Client: The target is the chromosome partitioning protein ParB from Haladaptatus, possibly just one domain of it: MVQILAINTVRPSQLYLSSQKLAAVLEWFDFANPSYDPLPIAEYGDELYLLDGHTRAFVAHLGGIKQVRVTREQSILEQEDKQVYHECFAWCADAELRTVSDLSGRILNPEVYQKLWIDRCQQVAEQLE

The starting design is a 64-residue minibinder: NLDDLSIEELQEIIEKYIEKIEDGKDLEEALKKVIEYLKNADDEEEAKEILKKIIKEFEKKMAQ

Backbone model:
Amino acid sequence: MVQILAINTVRPSQLYLSSQKLAAVLEWFDFANPSYDPLPIAEYGDELYLLDGHTRAFVAHLGGIKQVRVTREQSILEQEDKQVYHECFAWCADAELRTVSDLSGRILNPEVYQKLWIDRCQQVAEQLE
Amino acid sequence: NLDDLSIEELQEIIEKYIEKIEDGKDLEEALKKVIEYLKNADDEEEAKEILKKIIKEFEKKMAQ
């Protein structure tokens, strides 16, 4: 079920943004008429976390959009790879990231994004297998 | 013409649009941090393209 939430009530689960993904979202994102698939969220430890769509959420923020469309996808935290999400939540909490606006200082070029984020998550996932 | 502008000039244009938005100071602060990271990127032209796209989207929004 799609809900509308204030964007500042949802915590990120991603430490970085890719400059390439940012450019790609800006190619289609319309600040005047935002149209995007609802952002998946889940509850963890009394907080709401964004599970995916961080770049879309960040672009919405740049457009002055205060509320976003979300879907609750709690079952994602019940799958075999749930520990990858738990690690991501802990990393973001340790970095004191409270909203997607806190990612404004964490934009990386694609090569560094691959090393510092994608490969990091893949290593955790591989250790859990 | 946006293509002839520096990153700083593109930033000034965006800040003028943000001034017209309620609670735009938070967006201005976030955008300054974005620009600072883009200046440290390997590709200044990619940074300028991102900023130009942001300006075009603000222009669309203000036209409504």

What is the site like?

Consultant: It combines helical target residues, including A23, L26, F58, H61 and S104, with loops around F31, G63 and I107. The starting binder has no reliable placement on the target. Every structure and outcome here is a computed prediction, unconfirmed by experiment. Each round is compared with the parent, the best design up to that point.

Client: How does A30T/E57N look for predicted binding?

Consultant: Promising: modelled binding improves, and this becomes the parent. The binder now settles into a definite position. Its T30, in helix 2, rests against target F58 and H61 and hydrogen-bonds to H61. Its N57, in helix 3, lies against target F31 and hydrogen-bonds to the backbone of L26, F29 and F31. An amide can donate hydrogen bonds where glutamate cannot, which may help, but neither substitution is tested alone.

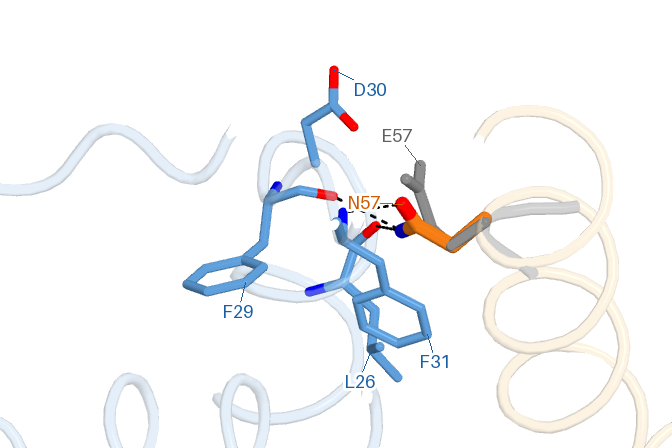
E57N near target L26, F29, D30 and F31, with the old side chain gray, the new one orange and target residues blue. These views use one predicted model apiece and draw its polar contacts as dashes; some don't hold up in repeat predictions, and the text doesn't count them.

Client: Evaluate N57S/F58M: better binder, worse binder, or equivalent?

Consultant: A worse binder, by prediction, with no dependable placement. Serine may be too short for N57's backbone hydrogen bonds, while methionine replaces the binder's F58 ring, which sits against target F31 and G63. Either could be responsible.

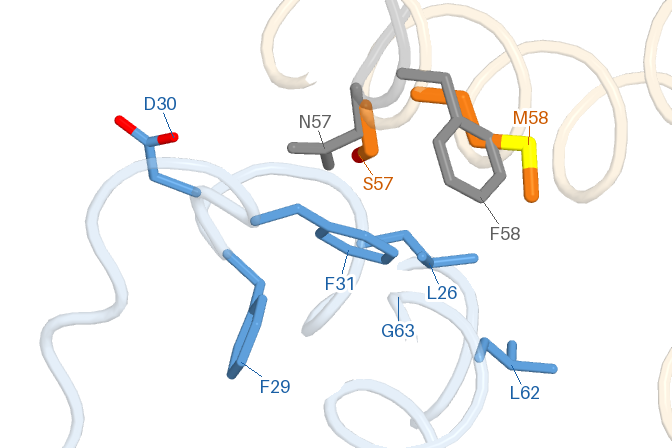
N57S/F58M with target L26, F29, F31 and G63.

Client: Would the E22K/K61H variant be expected to outcompete the parent?

Consultant: No, it is predicted to lose, and its position becomes uncertain. The binder's loop residue E22 only grazes target K66, though a lysine there could repel it. Binder K61, in helix 3, lies along target F31 and A32 and hydrogen-bonds to the G63 backbone, a reach histidine probably lacks.

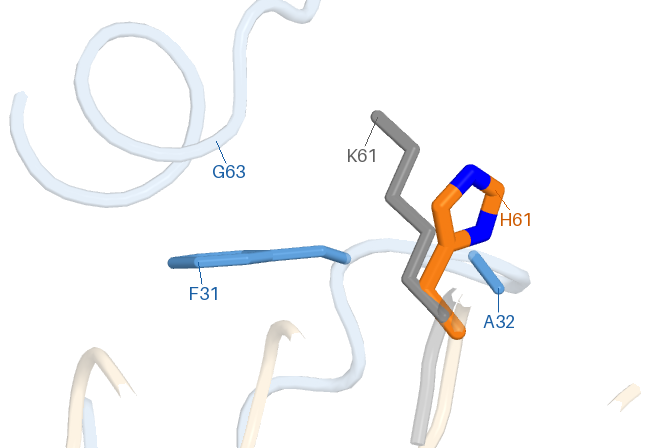
K61H beside target F31, A32 and G63.

Client: Consider V34W. Does it raise, lower, or preserve predicted binding?

Consultant: It lowers it sharply in the model. Binder V34, in helix 2, nestles among target F58, S104 and I107. Tryptophan leaves no credible docked arrangement, presumably because that space cannot take so large a ring.

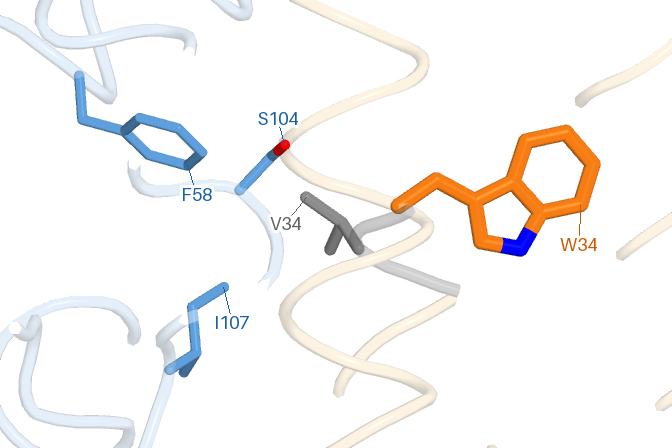
V34W laid onto the parent's pose, with target F58, S104 and I107.

Client: Would K53E/K61E hurt the binder's modelled grip?

Consultant: Yes, predicted binding weakens greatly, and the docking becomes unreliable. Binder K53, in helix 3, leans on target A23 and L26 and forms a salt bridge with E27, so glutamate would bring like charges together. At binder position 61, glutamate cannot donate lysine's hydrogen bond to the target backbone. Both may contribute.

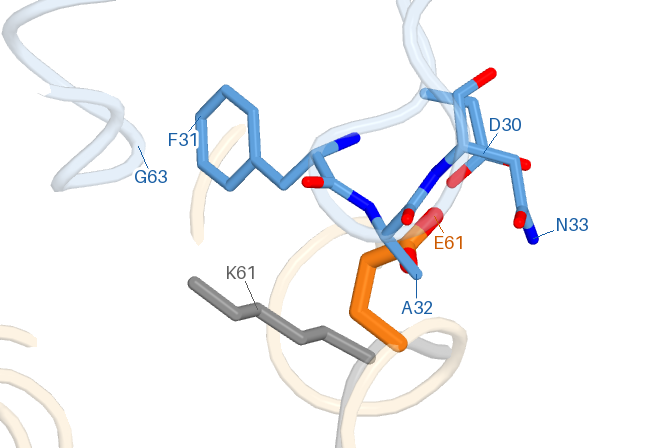
K61E laid onto the parent's pose, near target D30, F31, A32 and G63.

Client: True or false: E22A/K61Y would boost predicted affinity.

Consultant: False; computed affinity falls a long way, with no settled binding position. Alanine removes a side chain that only brushes target K66. Tyrosine replaces the flexible lysine spanning target F31, A32 and G63, which looks the bigger disruption, though this pair cannot show that.

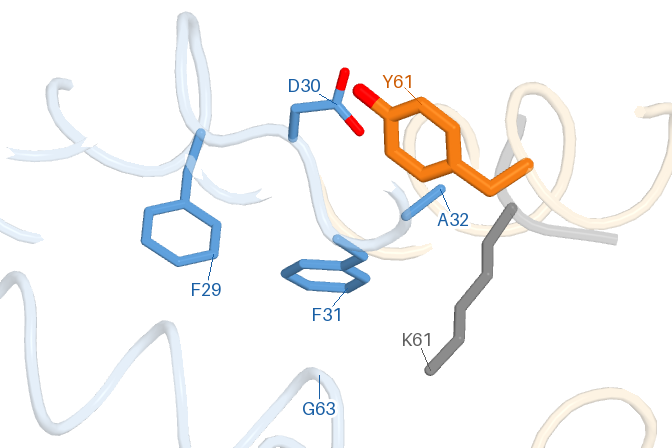
K61Y among target F29, F31, A32 and G63.

Client: How does T30Y/N57V look in the predictions?

Consultant: Poor; modelled binding deteriorates and the placement is doubtful. Tyrosine may crowd target F58 and H61, where the binder's threonine fits, and valine's side chain cannot make N57's hydrogen bonds. The two effects cannot be separated.

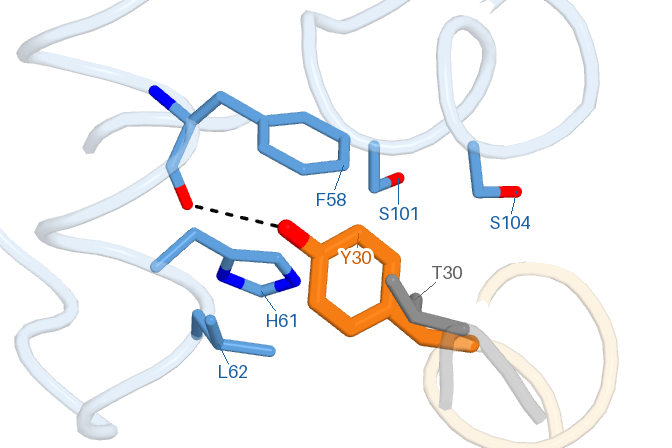
T30Y near target F58, H61, L62 and S104.

Client: Is L27I/Y37Q a better, worse, or equivalent binder in the model?

Consultant: Worse, as predicted, and it docks differently. Both positions are in binder helix 2. In the parent, L27 rests on target H61 and L62, while Y37 covers target I107 and L108 and hydrogen-bonds to the N109 backbone. Now the isoleucine meets target I107 instead, and the glutamine has no consistent partner. With the whole binder shifted, neither substitution can be singled out.

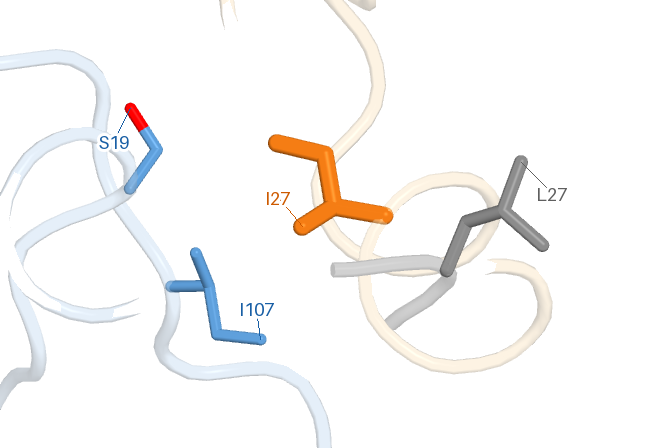
L27I with the old binder laid onto the new pose, showing target S19 and I107.

Client: Would F58S/K61Q be predicted to outcompete the parent?

Consultant: No, it is expected to lose badly, and no trustworthy complex emerges. Binder F58 and K61 both touch target F31 and G63. Serine gives up the ring and glutamine gives up length and charge, probably undermining that shared patch.

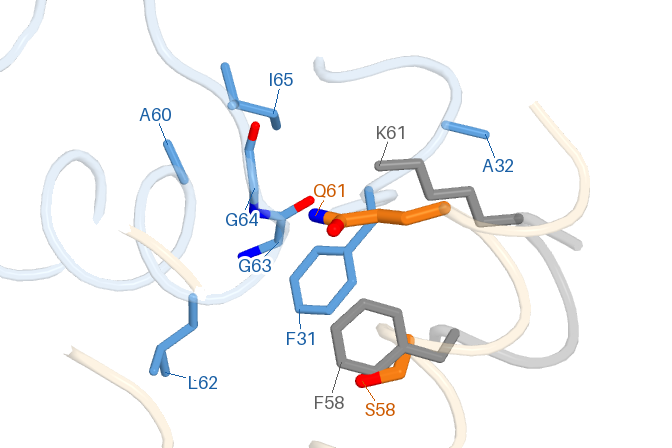
F58S/K61Q laid onto the parent's pose, near target F31, A32, L62 and G63.

Client: Does E22Y/K53E raise, lower, or preserve modelled binding?

Consultant: It lowers it in the prediction, leaving the position unresolved. Again a glutamate replaces the lysine paired with target E27, so repulsion is plausible. The tyrosine replaces only a glancing contact with target K66, but its share is unknown.

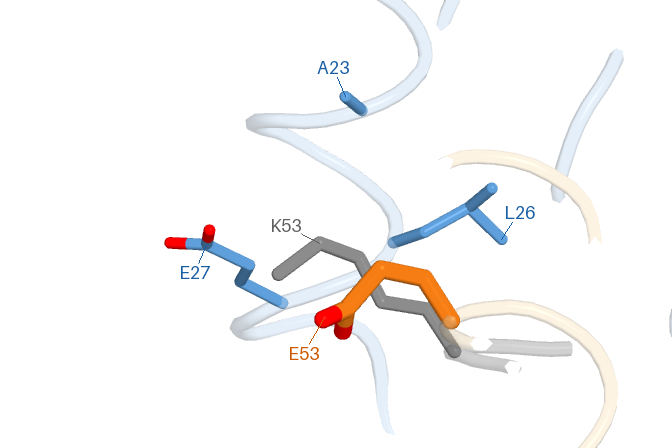
K53E beside target A23, L26 and E27.

Client: Would K61Y alone hurt the predicted grip?

Consultant: Yes, modelled binding weakens severely and the binder loses its clear placement. This substitution is therefore enough to account for the E22A/K61Y result. A rigid ring apparently cannot mimic a lysine that lies along target F31 and A32 and also reaches the G63 backbone.

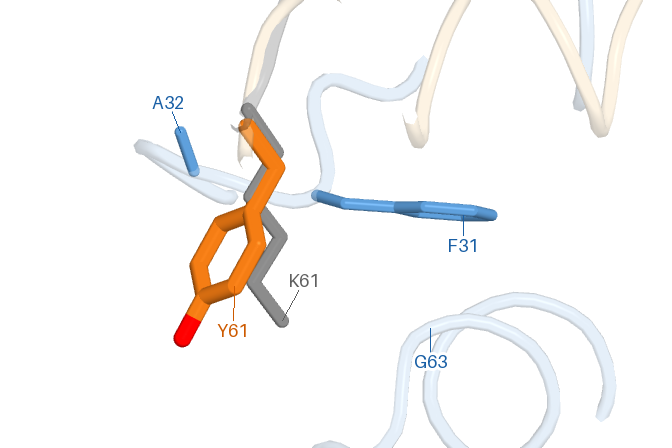
K61Y with target F31, A32 and G63.

Client: True or false: L27D would boost computed affinity.

Consultant: False; predicted affinity goes down. The aspartate gains a hydrogen bond to target H61 and a salt bridge with K66, but gives up leucine's packing against target H61 and L62. Those polar contacts seem not to repay the lost nonpolar fit.

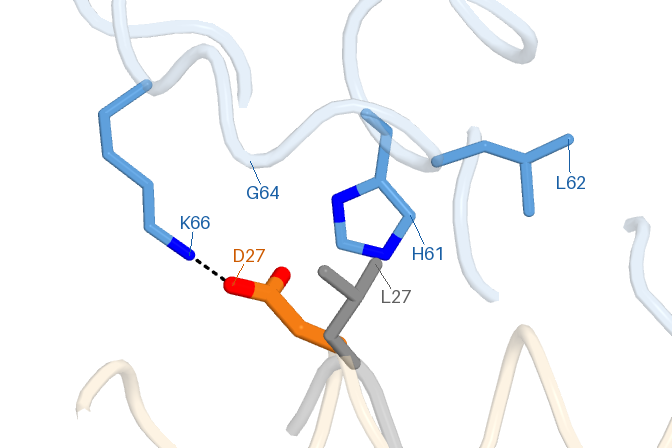
L27D near target H61, L62, G64 and K66.

Client: How does K53I look for modelled binding?

Consultant: Unremarkable, with predicted binding about unchanged, so the parent stays. Isoleucine loses the salt bridge and the contact with target A23 but sits against target L26 and E27. Elsewhere, binder Y37 gains a hydrogen bond to the target's I107 backbone. The positive charge thus looks dispensable, although both variants with a negative one fare worse.

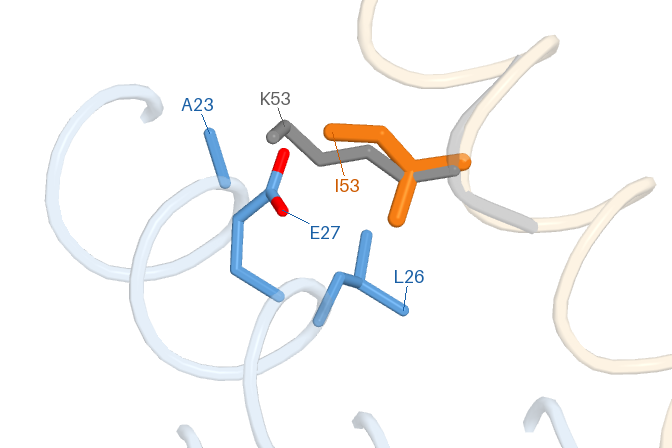
K53I beside target A23, L26 and E27.

Client: Evaluate I54Q: is it predicted to be better, worse, or equivalent?

Consultant: A much worse binder in the model, with no convincing placement. Binder I54, in helix 3, presses against target L26. A polar amide probably suits that greasy contact poorly.

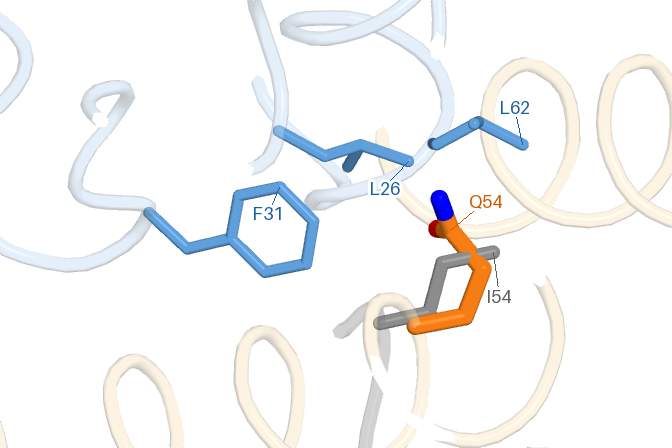
I54Q laid onto the parent's pose, with target L26, F31 and L62.

Client: Would Y37S be expected to outcompete the parent?

Consultant: Yes, by a wide predicted margin, and it becomes the new parent. Tyrosine's contacts with target L108 and N109 go, but serine tucks against target G105 and I107 and hydrogen-bonds to the backbone of S104, G105 and R106. Binder V34 gains a backbone-to-backbone hydrogen bond with target S104, binder A41's backbone bonds to target N109, and binder I50 meets target S19.

In exchange, binder T30 stops packing against target H61, and binder N57 loses its bond to target L26. The small hydroxyl side chain probably lets helix 2 approach the loop more closely than tyrosine or glutamine would.

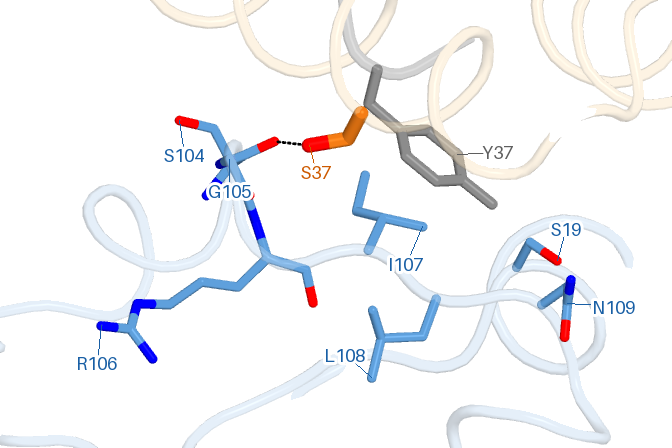
Y37S along target S104, G105, R106, I107, L108 and N109.

Client: Consider D23E/L27F. Does predicted binding rise, fall, or hold?

Consultant: It falls in the model. Binder loop residue 23 goes from skimming target K66 to forming a salt bridge with it. Phenylalanine touches target H61, G64 and K66, but loses leucine's contact with L62. Binder I21 leaves target G64, and binder K53 trades packing against target A23 for a hydrogen bond to its backbone. These contacts do not clearly explain the decline.

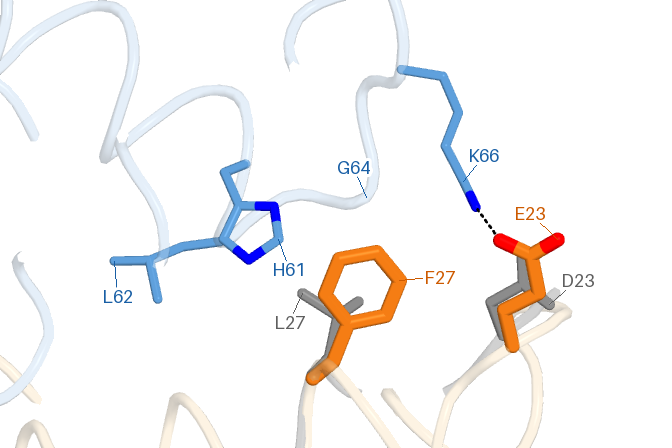
D23E/L27F with target H61, L62, G64 and K66.

Client: Would I18M/A41N hurt the modelled grip?

Consultant: No, it is predicted to improve it, and the pair joins the parent. Binder position 18, in helix 1, goes from no lasting contact to a faint one with target L62. In helix 2, N41 replaces alanine's backbone bond to target N109 with a hydrogen bond to the I107 backbone, and lies against L108 and N109.

Binder S37 also bonds to the target's I107 backbone, while binder L27 loses target L62 and binder T30 loses its bond to target H61. The asparagine looks the likelier contributor, but it is not isolated.

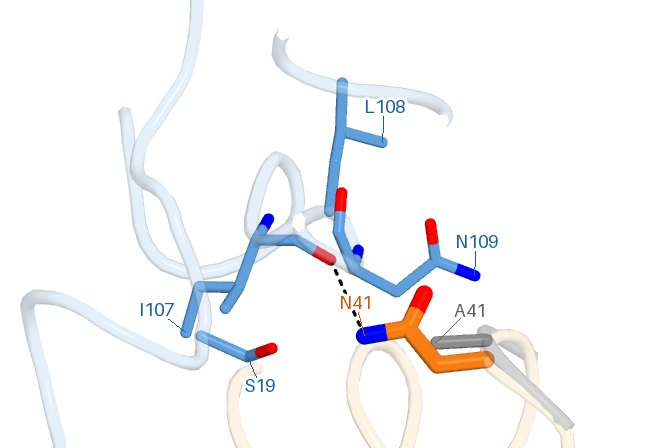
A41N near target S19, I107, L108 and N109.

Client: True or false: L38Q/I54T would boost predicted affinity.

Consultant: False; modelled affinity drops. Binder position 38, in helix 2, stays at the fringe of target S19 and I107. Threonine at 54 touches target F31 instead of L26. Binder S37 stops packing against target I107, and binder N41 and E46 lose hydrogen bonds to target I107 and S19. New contacts from binder N41 to target N109, and from binder D43 to target S19 and N109, apparently do not compensate. Weaker nonpolar packing at 54 would agree with I54Q, though L38Q may contribute.

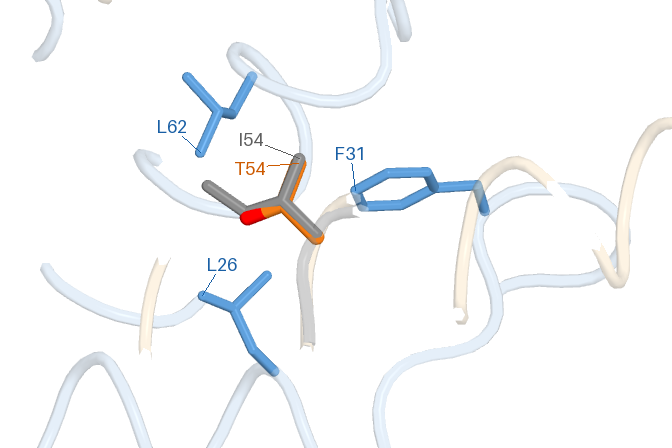
I54T with target L26, F31 and L62.

Client: Which design comes out best?

Consultant: The one carrying I18M/A30T/Y37S/A41N/E57N. It has a confidently modelled interface and is predicted to bind far better than the start: NLDDLSIEELQEIIEKYMEKIEDGKDLEETLKKVIESLKNNDDEEEAKEILKKIIKNFEKKMAQ

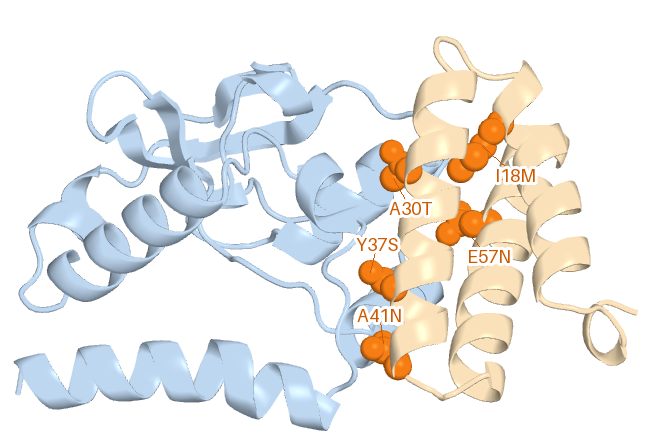
The final complex, with the target pale blue, the binder pale orange and side chains that differ from the start as orange spheres.

Client: So what does this target want from a binder?

Consultant: The predictions favor helices 2 and 3 combining close nonpolar packing with hydrogen bonds to exposed target backbone. On binder helix 2, they favor leucine at 27 against target H61, compact valine at 34 among target F58, S104 and I107, and serine at 37 along the target's G105 to I107 loop. Threonine at 30 and asparagine at 41 are supported only as parts of pairs.

On binder helix 3, they favor isoleucine at 54 against target L26 and lysine at 61 spanning target F31, A32 and G63. Asparagine at 57 and phenylalanine at 58 also meet target F31, again on paired evidence. Binder position 53 accepts lysine or isoleucine.

The predictions argue against large rings at binder positions 34, 37 and 61, polar residues at 54 and, less certainly, negative charge facing target E27. They also discourage giving up leucine at 27 for a salt bridge, since both variants that gain one with target K66 are predicted to bind less well.